Student: The target is a DVUA0089 family protein from Massilia sp. SGZ-792, possibly just one domain of it, and the binder is a nanobody.

Target sequence: MKTALSLLTALLLHASVNAQATYEQSFNGHLELHNQVEYHTIPIYSGRGNLRVWTDSYTSAASFDPVITLWHNGARVAMSDDNQTVNPLYQHPRDAGLVLSALPLGTYVVTITAYPNFPLNNRIGGGFVYDAQTPVPIRGWCPPGAPGPVCRTDRHFSLHWTVQ

Starting nanobody: QVQLQESGGGLVQAGGSLRLSCTTSGLTSSLKSLSWFRQAPGEEREFVGAINLVVGLIDYADSVKGRFTISRDNAKNTFYLQMNSLKTEDTAVYYCAANKLSGIRYAKYYDYWGQGTQVTVSS

Here is the predicted structure of the unmutated complex.
């Protein structure tokens, strides 16, 4: 009985130390409207402040093209439109990704929007390019700008991050 | 599965103040915004303001900025609209609404609604 309790205690202590230094998170969801902004919080309260954030949901021209922006204390830290290098086995060139190191500790926010709905300025409260537009469902939305615009039908996003 | 209940409406003189309350209950973990809308007779529901439940950002319609304040008490599951400097054009039924989407100002995209509380501003 005492020996079994000692082994279990040692195992639990080992697991606790590893869990405190690194974690990862995955989310699946949908953007319903072309001007929707999807918000997620990323707590970084231990470790080295190393953050990887990426999408891997762009599968075809029917997919909306994700833009991710990282925020801290309301200020823009970084933004990605197209970056497949964070997890390249699973990302498409149109997926978004960020790799950051030595971030100050704190709670970060990542936003997901549909290209070309970029932040208007370097403050999260400053809003996004499409904020004033009448909402259009992603299904059937034809984004402007590219030669031969492609209407979207796939609202899905998958968002991942790791903290070290 | 989400229930919303407004209270605090009534009759007030122009220039006066009221505070509306909305209590939330049920399966609220998927909600991403709480909003106030209002509807005058013969009009469509109009956005008043919202709080983003993920990041705490508060958005107001231009017609109420500087006069109305949104706040929340998480311990009481209560969402407030403090209305100051009321005008006769603020007369409406006020609705609390909740949504699984963030940043949306259009009533048709809200999934959950309270029954409304009447606010009447007399001259």
């Amino acid at each position: 009985m005492k020996t079994a309790l000692s082994l279990l205690t040692a195992l639990l202590l080992h697991a606790s130390v590893n869990a405190q230094a690194t974690y990862e998170q995955s989310f699946n969801g949908h953007l319903e409207l072309h001007n929707q902004v999807e918000y997620h919080t990323i707590p970084i309260y231990s470790g080295r402040g190393n953050l990887r954030v990426w999408t891997d949901s762009y599968t075809s021209a029917a997919s909306f093209d994700p833009v991710i922006t990282l925020w801290h204390n309301g200020a823009r830290v970084a933004m990605s439109d197209d970056n497949q290098t964070v997890n390249p086995l699973y990302q498409h060139p149109r997926d978004a990704g960020l790799v950051l190191s030595a971030l100050p500790l704190g709670t970060y926010v990542v936003t997901i929007t549909a290209y070309p709905n970029f932040p208007l300025n370097n403050r999260i409260g400053g809003g996004f390019v499409y904020d004033a537009q009448t909402p259009v469902p992603i299904r059937g939305w034809c984004p402007p700008g590219a030669p031969g615009p492609v209407c979207r039908t796939d609202r899905h996003f998958s968002l991942h991050w790791t903290v070290q | 599965q989400v229930q919303l209940q407004e209270s605090g409406g009534g009759l007030v003189q122009a220039g006066g103040s009221l505070r509306l309350s909305c209590t939330t209950s049920g399966l609220t973990s998927s909600l991403k915004s709480l909003s106030w809308f209002r509807q005058a007779p013969g009009e469509e529901r109009e956005f008043v303001g919202a709080i983003n439940l993920v990041v705490g950002l508060i958005d107001y319609a231009d017609s109420v900025k500087g006069r109305f304040t949104i706040s929340r008490d998480n311990a009481k599951n209560t969402f407030y609209l403090q209305m100051n400097s009321l005008k006769t054009e603020d007369t409406a039924v006020y609705y609390c609404a909740a949504n699984k989407l963030s940043g949306i100002r259009y009533a048709k995209y809200y999934d959950y609604w309270g029954q409304g509380t009447q606010v009447t501003v007399s001259s």

Numbering each chain sequentially, where is the site?

Tutor: It centers on the target's loop and strand from Glu32 to Thr41, with Val109, helical Ile124 and the loop around Pro135. All structures and binding outcomes here are model predictions, not measurements.

Student: What about Val55Ile? This CDR2 valine rests on the target's Tyr39 and Val109.

Tutor: It is expected to help and becomes the baseline. Isoleucine keeps both contacts and reaches target Ile124, so its extra carbon probably fills hydrophobic space.

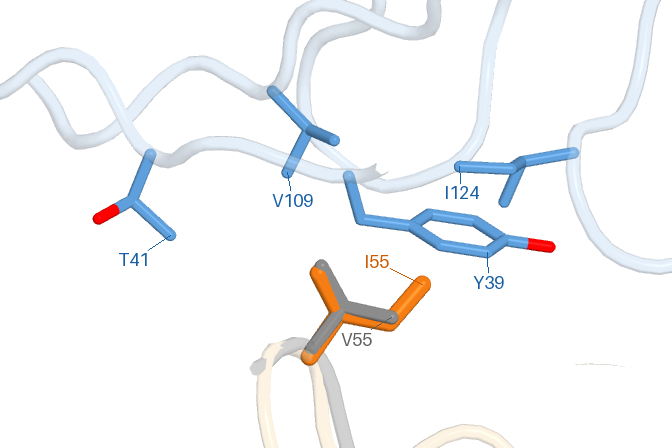
Val55Ile near target Tyr39, Val109 and Ile124, with the old side chain gray, the new orange and target residues blue. These views use one predicted model apiece and draw its polar contacts as dashes; only those that persist from model to model count as bonds in the text.

Student: And Gly103His, in CDR3, where glycine has no lasting target contact?

Tutor: Predicted binding is about the same, so the baseline stays. Histidine finds no stable partner either. Binder Ser102 gains a hydrogen bond to the target's Val37 backbone, while binder Ile55 loses Ile124.

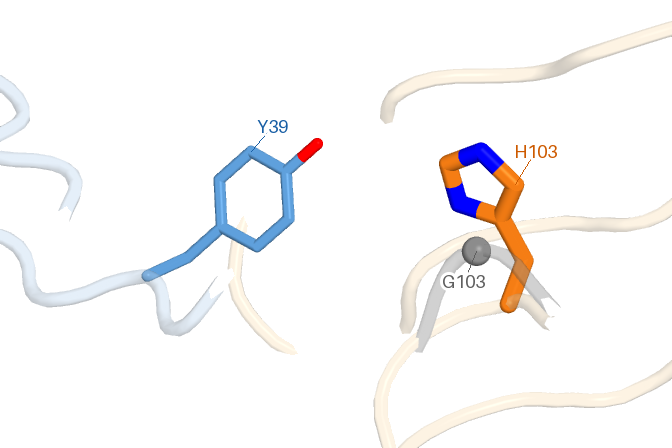
Gly103His beside target Tyr39.

Student: Suppose we combine Val54Ile/Gly103His/Tyr106Thr. Val54 touches target Tyr39, Gly103 nothing consistently, and Tyr106 target Thr134 and Pro135.

Tutor: The modelled interface improves, and all three carry forward. Ile54 grazes Tyr39 and Thr41, His103 remains unpartnered, Thr106 keeps only Pro135, and the Ser102 hydrogen bond appears again. These contacts don't explain the gain, and no single change can take credit.

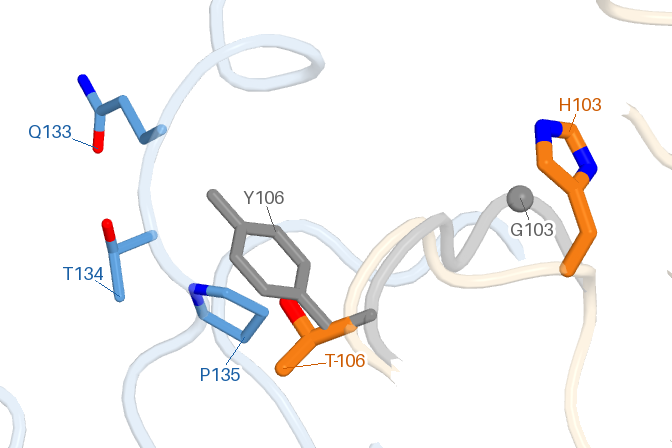
Tyr106Thr and Gly103His, with target Gln133, Thr134 and Pro135.

Student: Tyr109 in CDR3 lies against the target's Leu33 and Pro135. What does Tyr109Val do?

Tutor: It is expected to hurt badly. Valine touches both, but binder Ile104 loses target Leu33. The broad ring may support neighboring CDR3 packing in a way valine cannot.

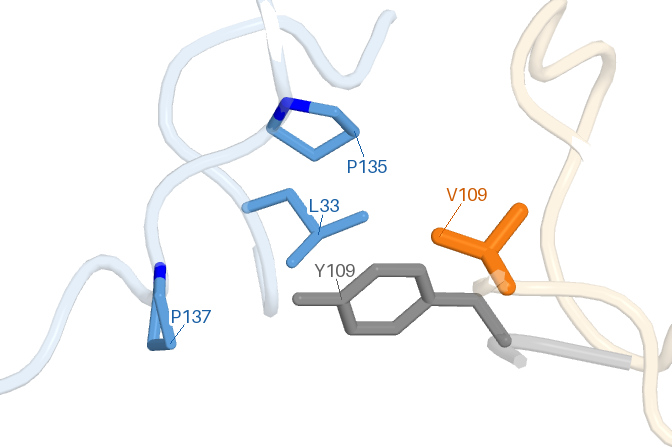
Tyr109Val near target Leu33, Pro135 and Pro137.

Student: How about Ile54Met, where isoleucine only brushes target Tyr39 and Thr41?

Tutor: Predicted binding is far weaker, and the model cannot place the nanobody reliably. With no contacts to interpret, I can only suggest that this position prefers a compact, branched side chain.

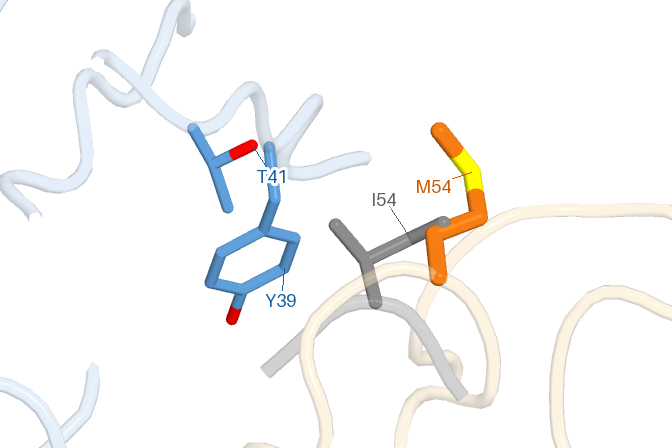
Ile54Met near target Tyr39 and Thr41.

Student: The binder's Ser33, in CDR1, has no regular target partner. What happens with Ser33Glu?

Tutor: The predicted effect is positive, giving a new baseline. Glutamate has no partner either, but CDR3 contacts shift. Leu101 gains target Leu33, and His103 meets target Val37 and hydrogen-bonds to Tyr39, while Ser102 loses its bond to Val37. The benefit seems indirect, perhaps through loop positioning.

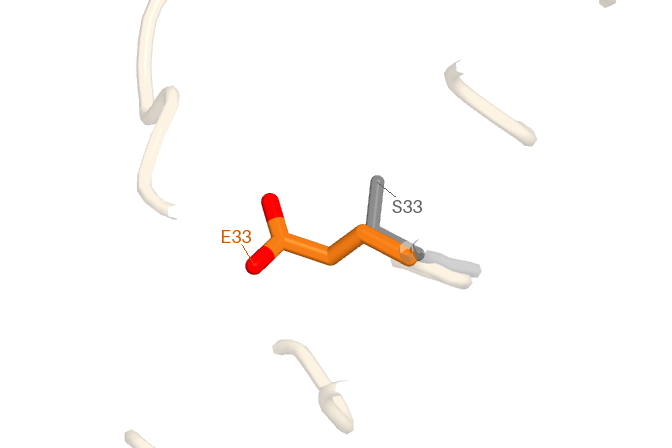
Ser33Glu, with no target residue close enough to draw.

Student: In this baseline Ile54 sits against target Tyr39. And Ile54Tyr?

Tutor: The modelled interface deteriorates sharply. Tyrosine makes only glancing contact with Tyr39 and Thr41. As with methionine, a longer side chain seems a poor fit.

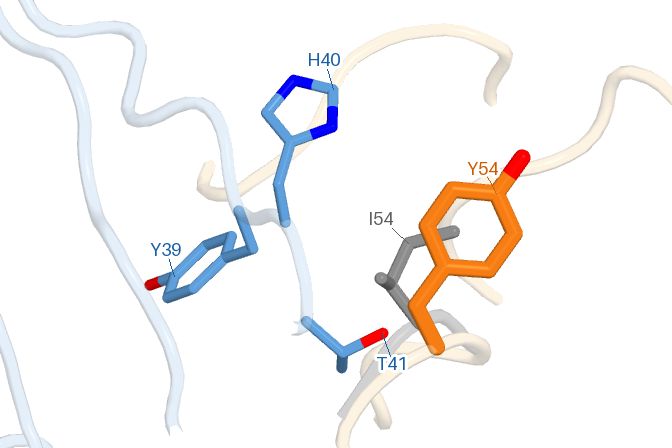
Ile54Tyr near target Tyr39, His40 and Thr41.

Student: What about reverting with His103Gly? Histidine now contacts target Val37 and Asp131, and hydrogen-bonds to Tyr39 and Asp131.

Tutor: That is computed to be highly unfavorable. Glycine just skims target Asn35 and Val37, and the returning Ser102 hydrogen bond doesn't compensate. Histidine's ring can both donate and accept hydrogen bonds, which probably matters now that it is engaged. A change that was neutral earlier has become important in this background.

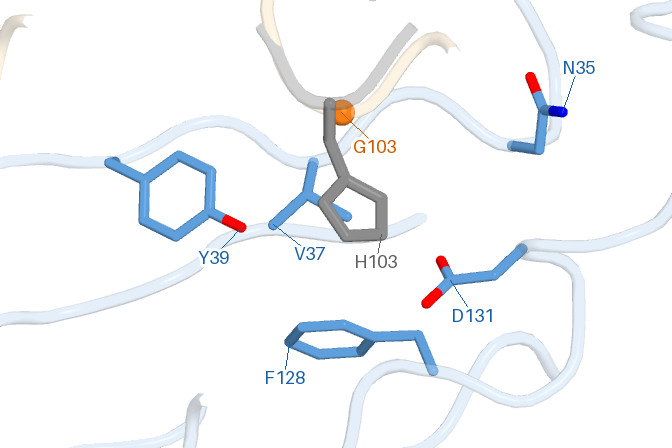
His103Gly near target Val37, Tyr39 and Asp131.

Student: Thr106 rests on target Pro135. How does Thr106Ile fare?

Tutor: Predicted binding is much weaker. Isoleucine keeps Pro135 and binder Ile104 gains target Asn35, but binder Leu57 loses Ile124 and Leu101 loses Gln36. Replacing a polar side chain with a purely hydrophobic one may shift how the nanobody sits.

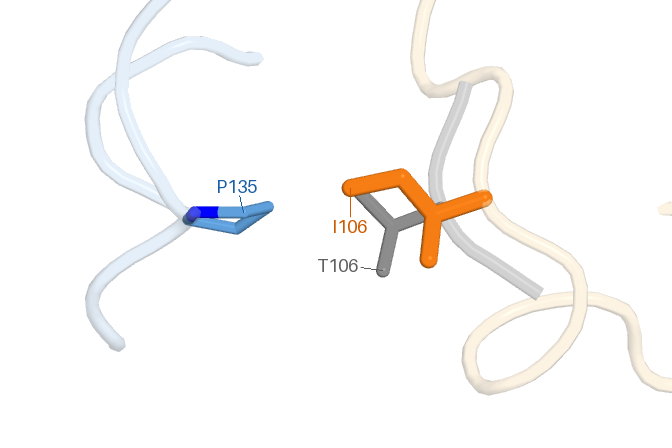
Thr106Ile beside target Pro135.

Student: Consider Ile54Val/Ile58Leu/His103Gly. Ile54 touches target Tyr39, Ile58 in CDR2 has no persistent contact, and His103 engages target Val37, Tyr39 and Asp131.

Tutor: The predicted effect is strongly negative. Val54 keeps Tyr39, Leu58 stays unengaged, Gly103 merely brushes target Asn35, and binder Ile104 gains Asn35. Losing histidine could be enough, given its effect alone, so we learn little about the other two.

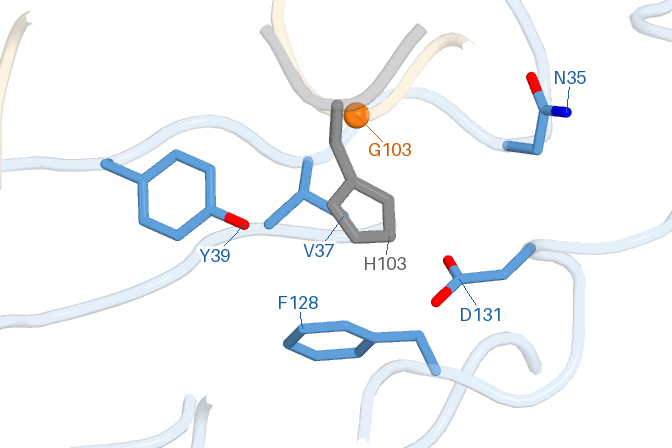
The mutant's His103Gly change near target Val37, Tyr39 and Asp131.

Student: Binder Lys32, in CDR1, forms a salt bridge with target Glu38. What of Lys32Tyr?

Tutor: It is expected to hurt considerably. Tyrosine hardly touches Glu38, and binder Ile54 loses Tyr39. A neutral ring presumably cannot replace the charge pairing.

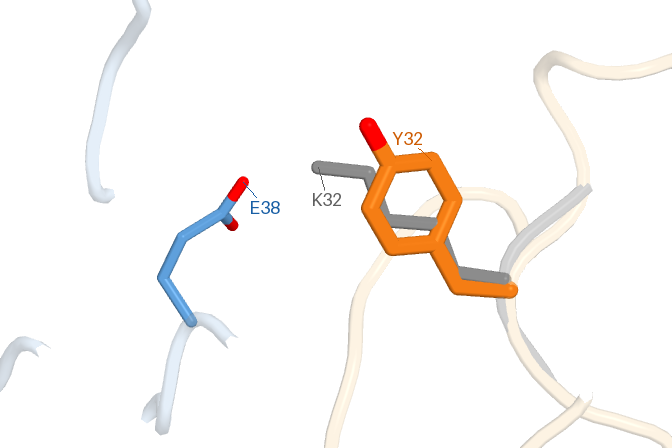
Lys32Tyr beside target Glu38.

Student: And Leu57Ser, where the CDR2 leucine leans on target Ile124?

Tutor: The modelled interface deteriorates. Serine holds no target contact, although binder His103 adds packing against Tyr39. It is probably too short and polar to cover Ile124.

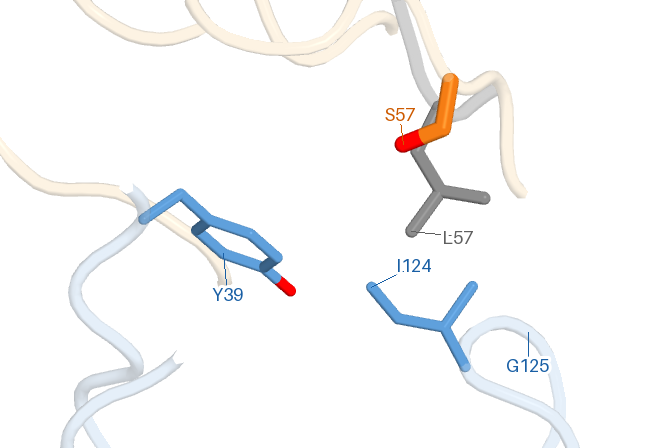
Leu57Ser near target Tyr39, Ile124 and Gly125.

Student: Asn99 in CDR3 makes no sustained contact with the target. What does Asn99Gln do?

Tutor: It is computed to be favorable and joins the baseline. Glutamine is likewise unengaged, but binder Ile104 gains target Asn35. The longer side chain may adjust the loop, though the contacts leave that uncertain.

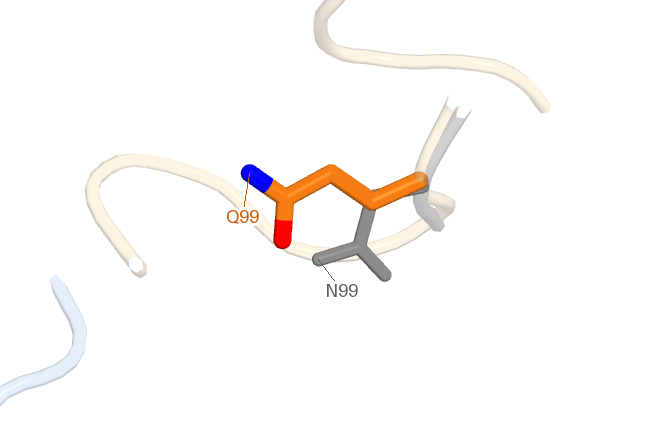
Asn99Gln, with no target residue within drawing range.

Student: What about Lys32Asp, at the salt bridge to target Glu38?

Tutor: Predicted binding is far weaker, with no dependable placement of the nanobody. Aspartate would put a negative charge near another. Together with the tyrosine mutant, this suggests that the positive charge matters.

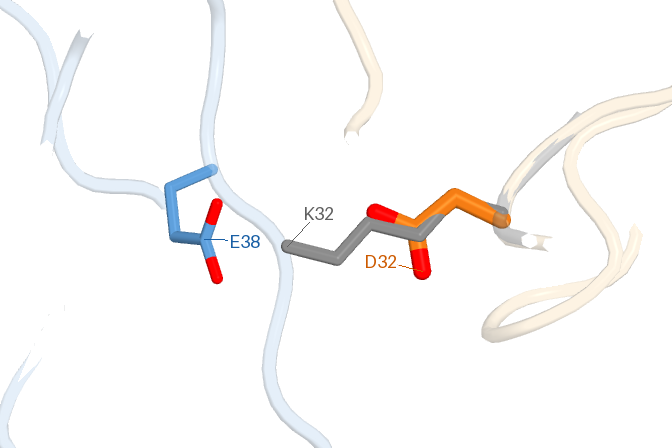
Lys32Asp overlaid on the baseline pose, beside target Glu38.

Student: And Thr106His, where threonine contacts target Pro135?

Tutor: The predicted effect is neutral, so threonine stays. Histidine also rests on Pro135. Since it is tolerated and isoleucine isn't, polarity may matter more than size here.

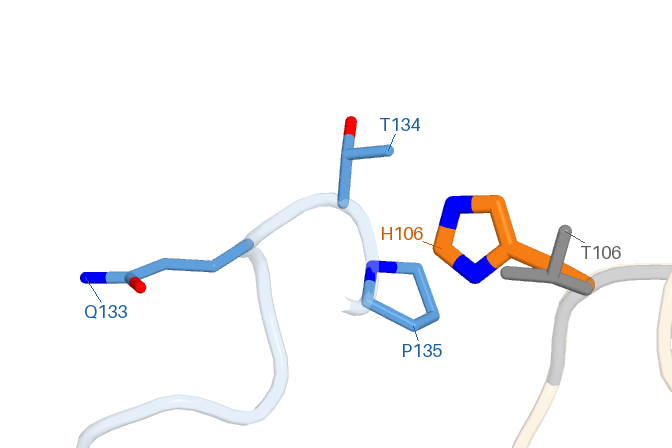
Thr106His near target Gln133, Thr134 and Pro135.

Student: Take His103Phe/Thr106Val/Tyr109His. His103 now touches target Val37, Phe128 and Asp131, with hydrogen bonds to Tyr39 and Asp131. Thr106 meets Pro135, and Tyr109 meets Leu33 and Pro135.

Tutor: The combination is computed to be very unfavorable, and the binding pose becomes uncertain. Phenylalanine cannot make histidine's hydrogen bonds, valine lacks threonine's hydroxyl, and histidine offers a smaller ring than tyrosine. Any of these could contribute.

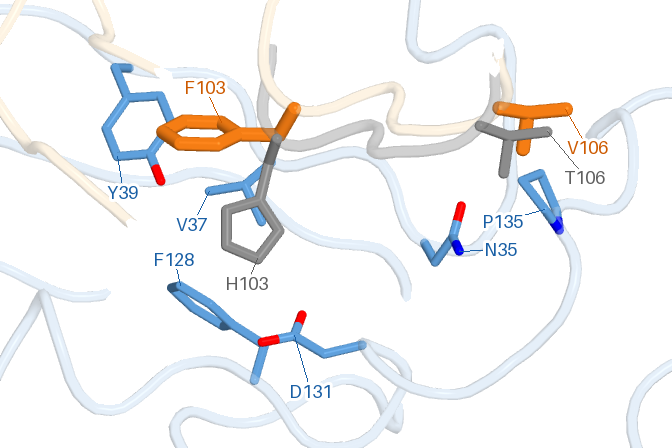
His103Phe and Thr106Val overlaid on the baseline pose, near target Tyr39, Asp131 and Pro135.

Student: Leu101 in CDR3 nestles against the target's Glu32, Leu33 and Gln36. How about Leu101Val?

Tutor: That is expected to hurt. Valine keeps Glu32 and Gln36 but loses Leu33, probably because it is shorter. A new backbone hydrogen bond between binder Ser102 and target Val37 doesn't make up for it.

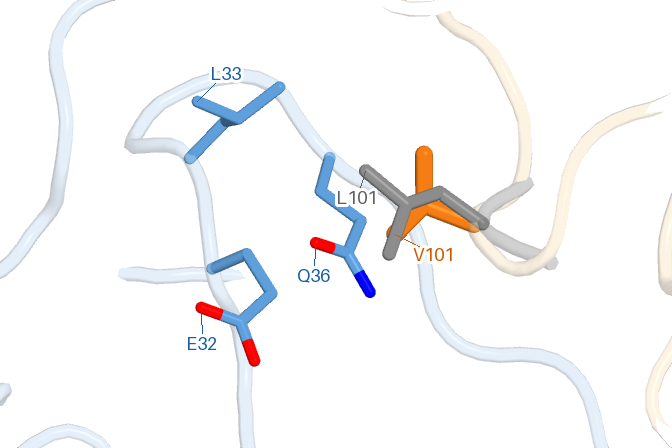
Leu101Val near target Glu32, Leu33 and Gln36.

Student: Which design comes out best overall?

Tutor: The one carrying Ser33Glu/Val54Ile/Val55Ile/Asn99Gln/Gly103His/Tyr106Thr. Its predicted binding is far stronger than the starting nanobody's, and its interface is modelled with confidence.

Final sequence: QVQLQESGGGLVQAGGSLRLSCTTSGLTSSLKELSWFRQAPGEEREFVGAINLIIGLIDYADSVKGRFTISRDNAKNTFYLQMNSLKTEDTAVYYCAAQKLSHIRTAKYYDYWGQGTQVTVSS

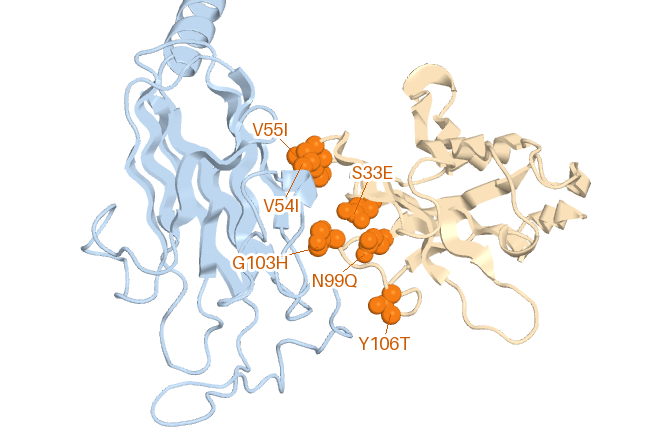
The final complex, with the target pale blue, the binder pale orange and changed side chains as orange spheres.

Student: So what does this target want from a binder?

Tutor: The predictions favor a positive charge at binder position 32 facing target Glu38, and histidine at 103 hydrogen-bonding to target Tyr39 and Asp131. They favor hydrophobic cover from binder Ile55 over Tyr39 and Val109, and from Leu57 over Ile124. Binder Leu101, Ile104 and Tyr109 gather around target Leu33, while Ser102 rests on Tyr39.

Binder position 54 appears to want a compact, branched side chain, and 106 a polar one, threonine or histidine, against target Pro135. Binder Glu33 and Gln99 seem to help indirectly. The predictions argue against removing or reversing the charge at binder position 32, methionine or tyrosine at 54, isoleucine at 106, and shrinking the side chains at 57, 101, 103 or 109.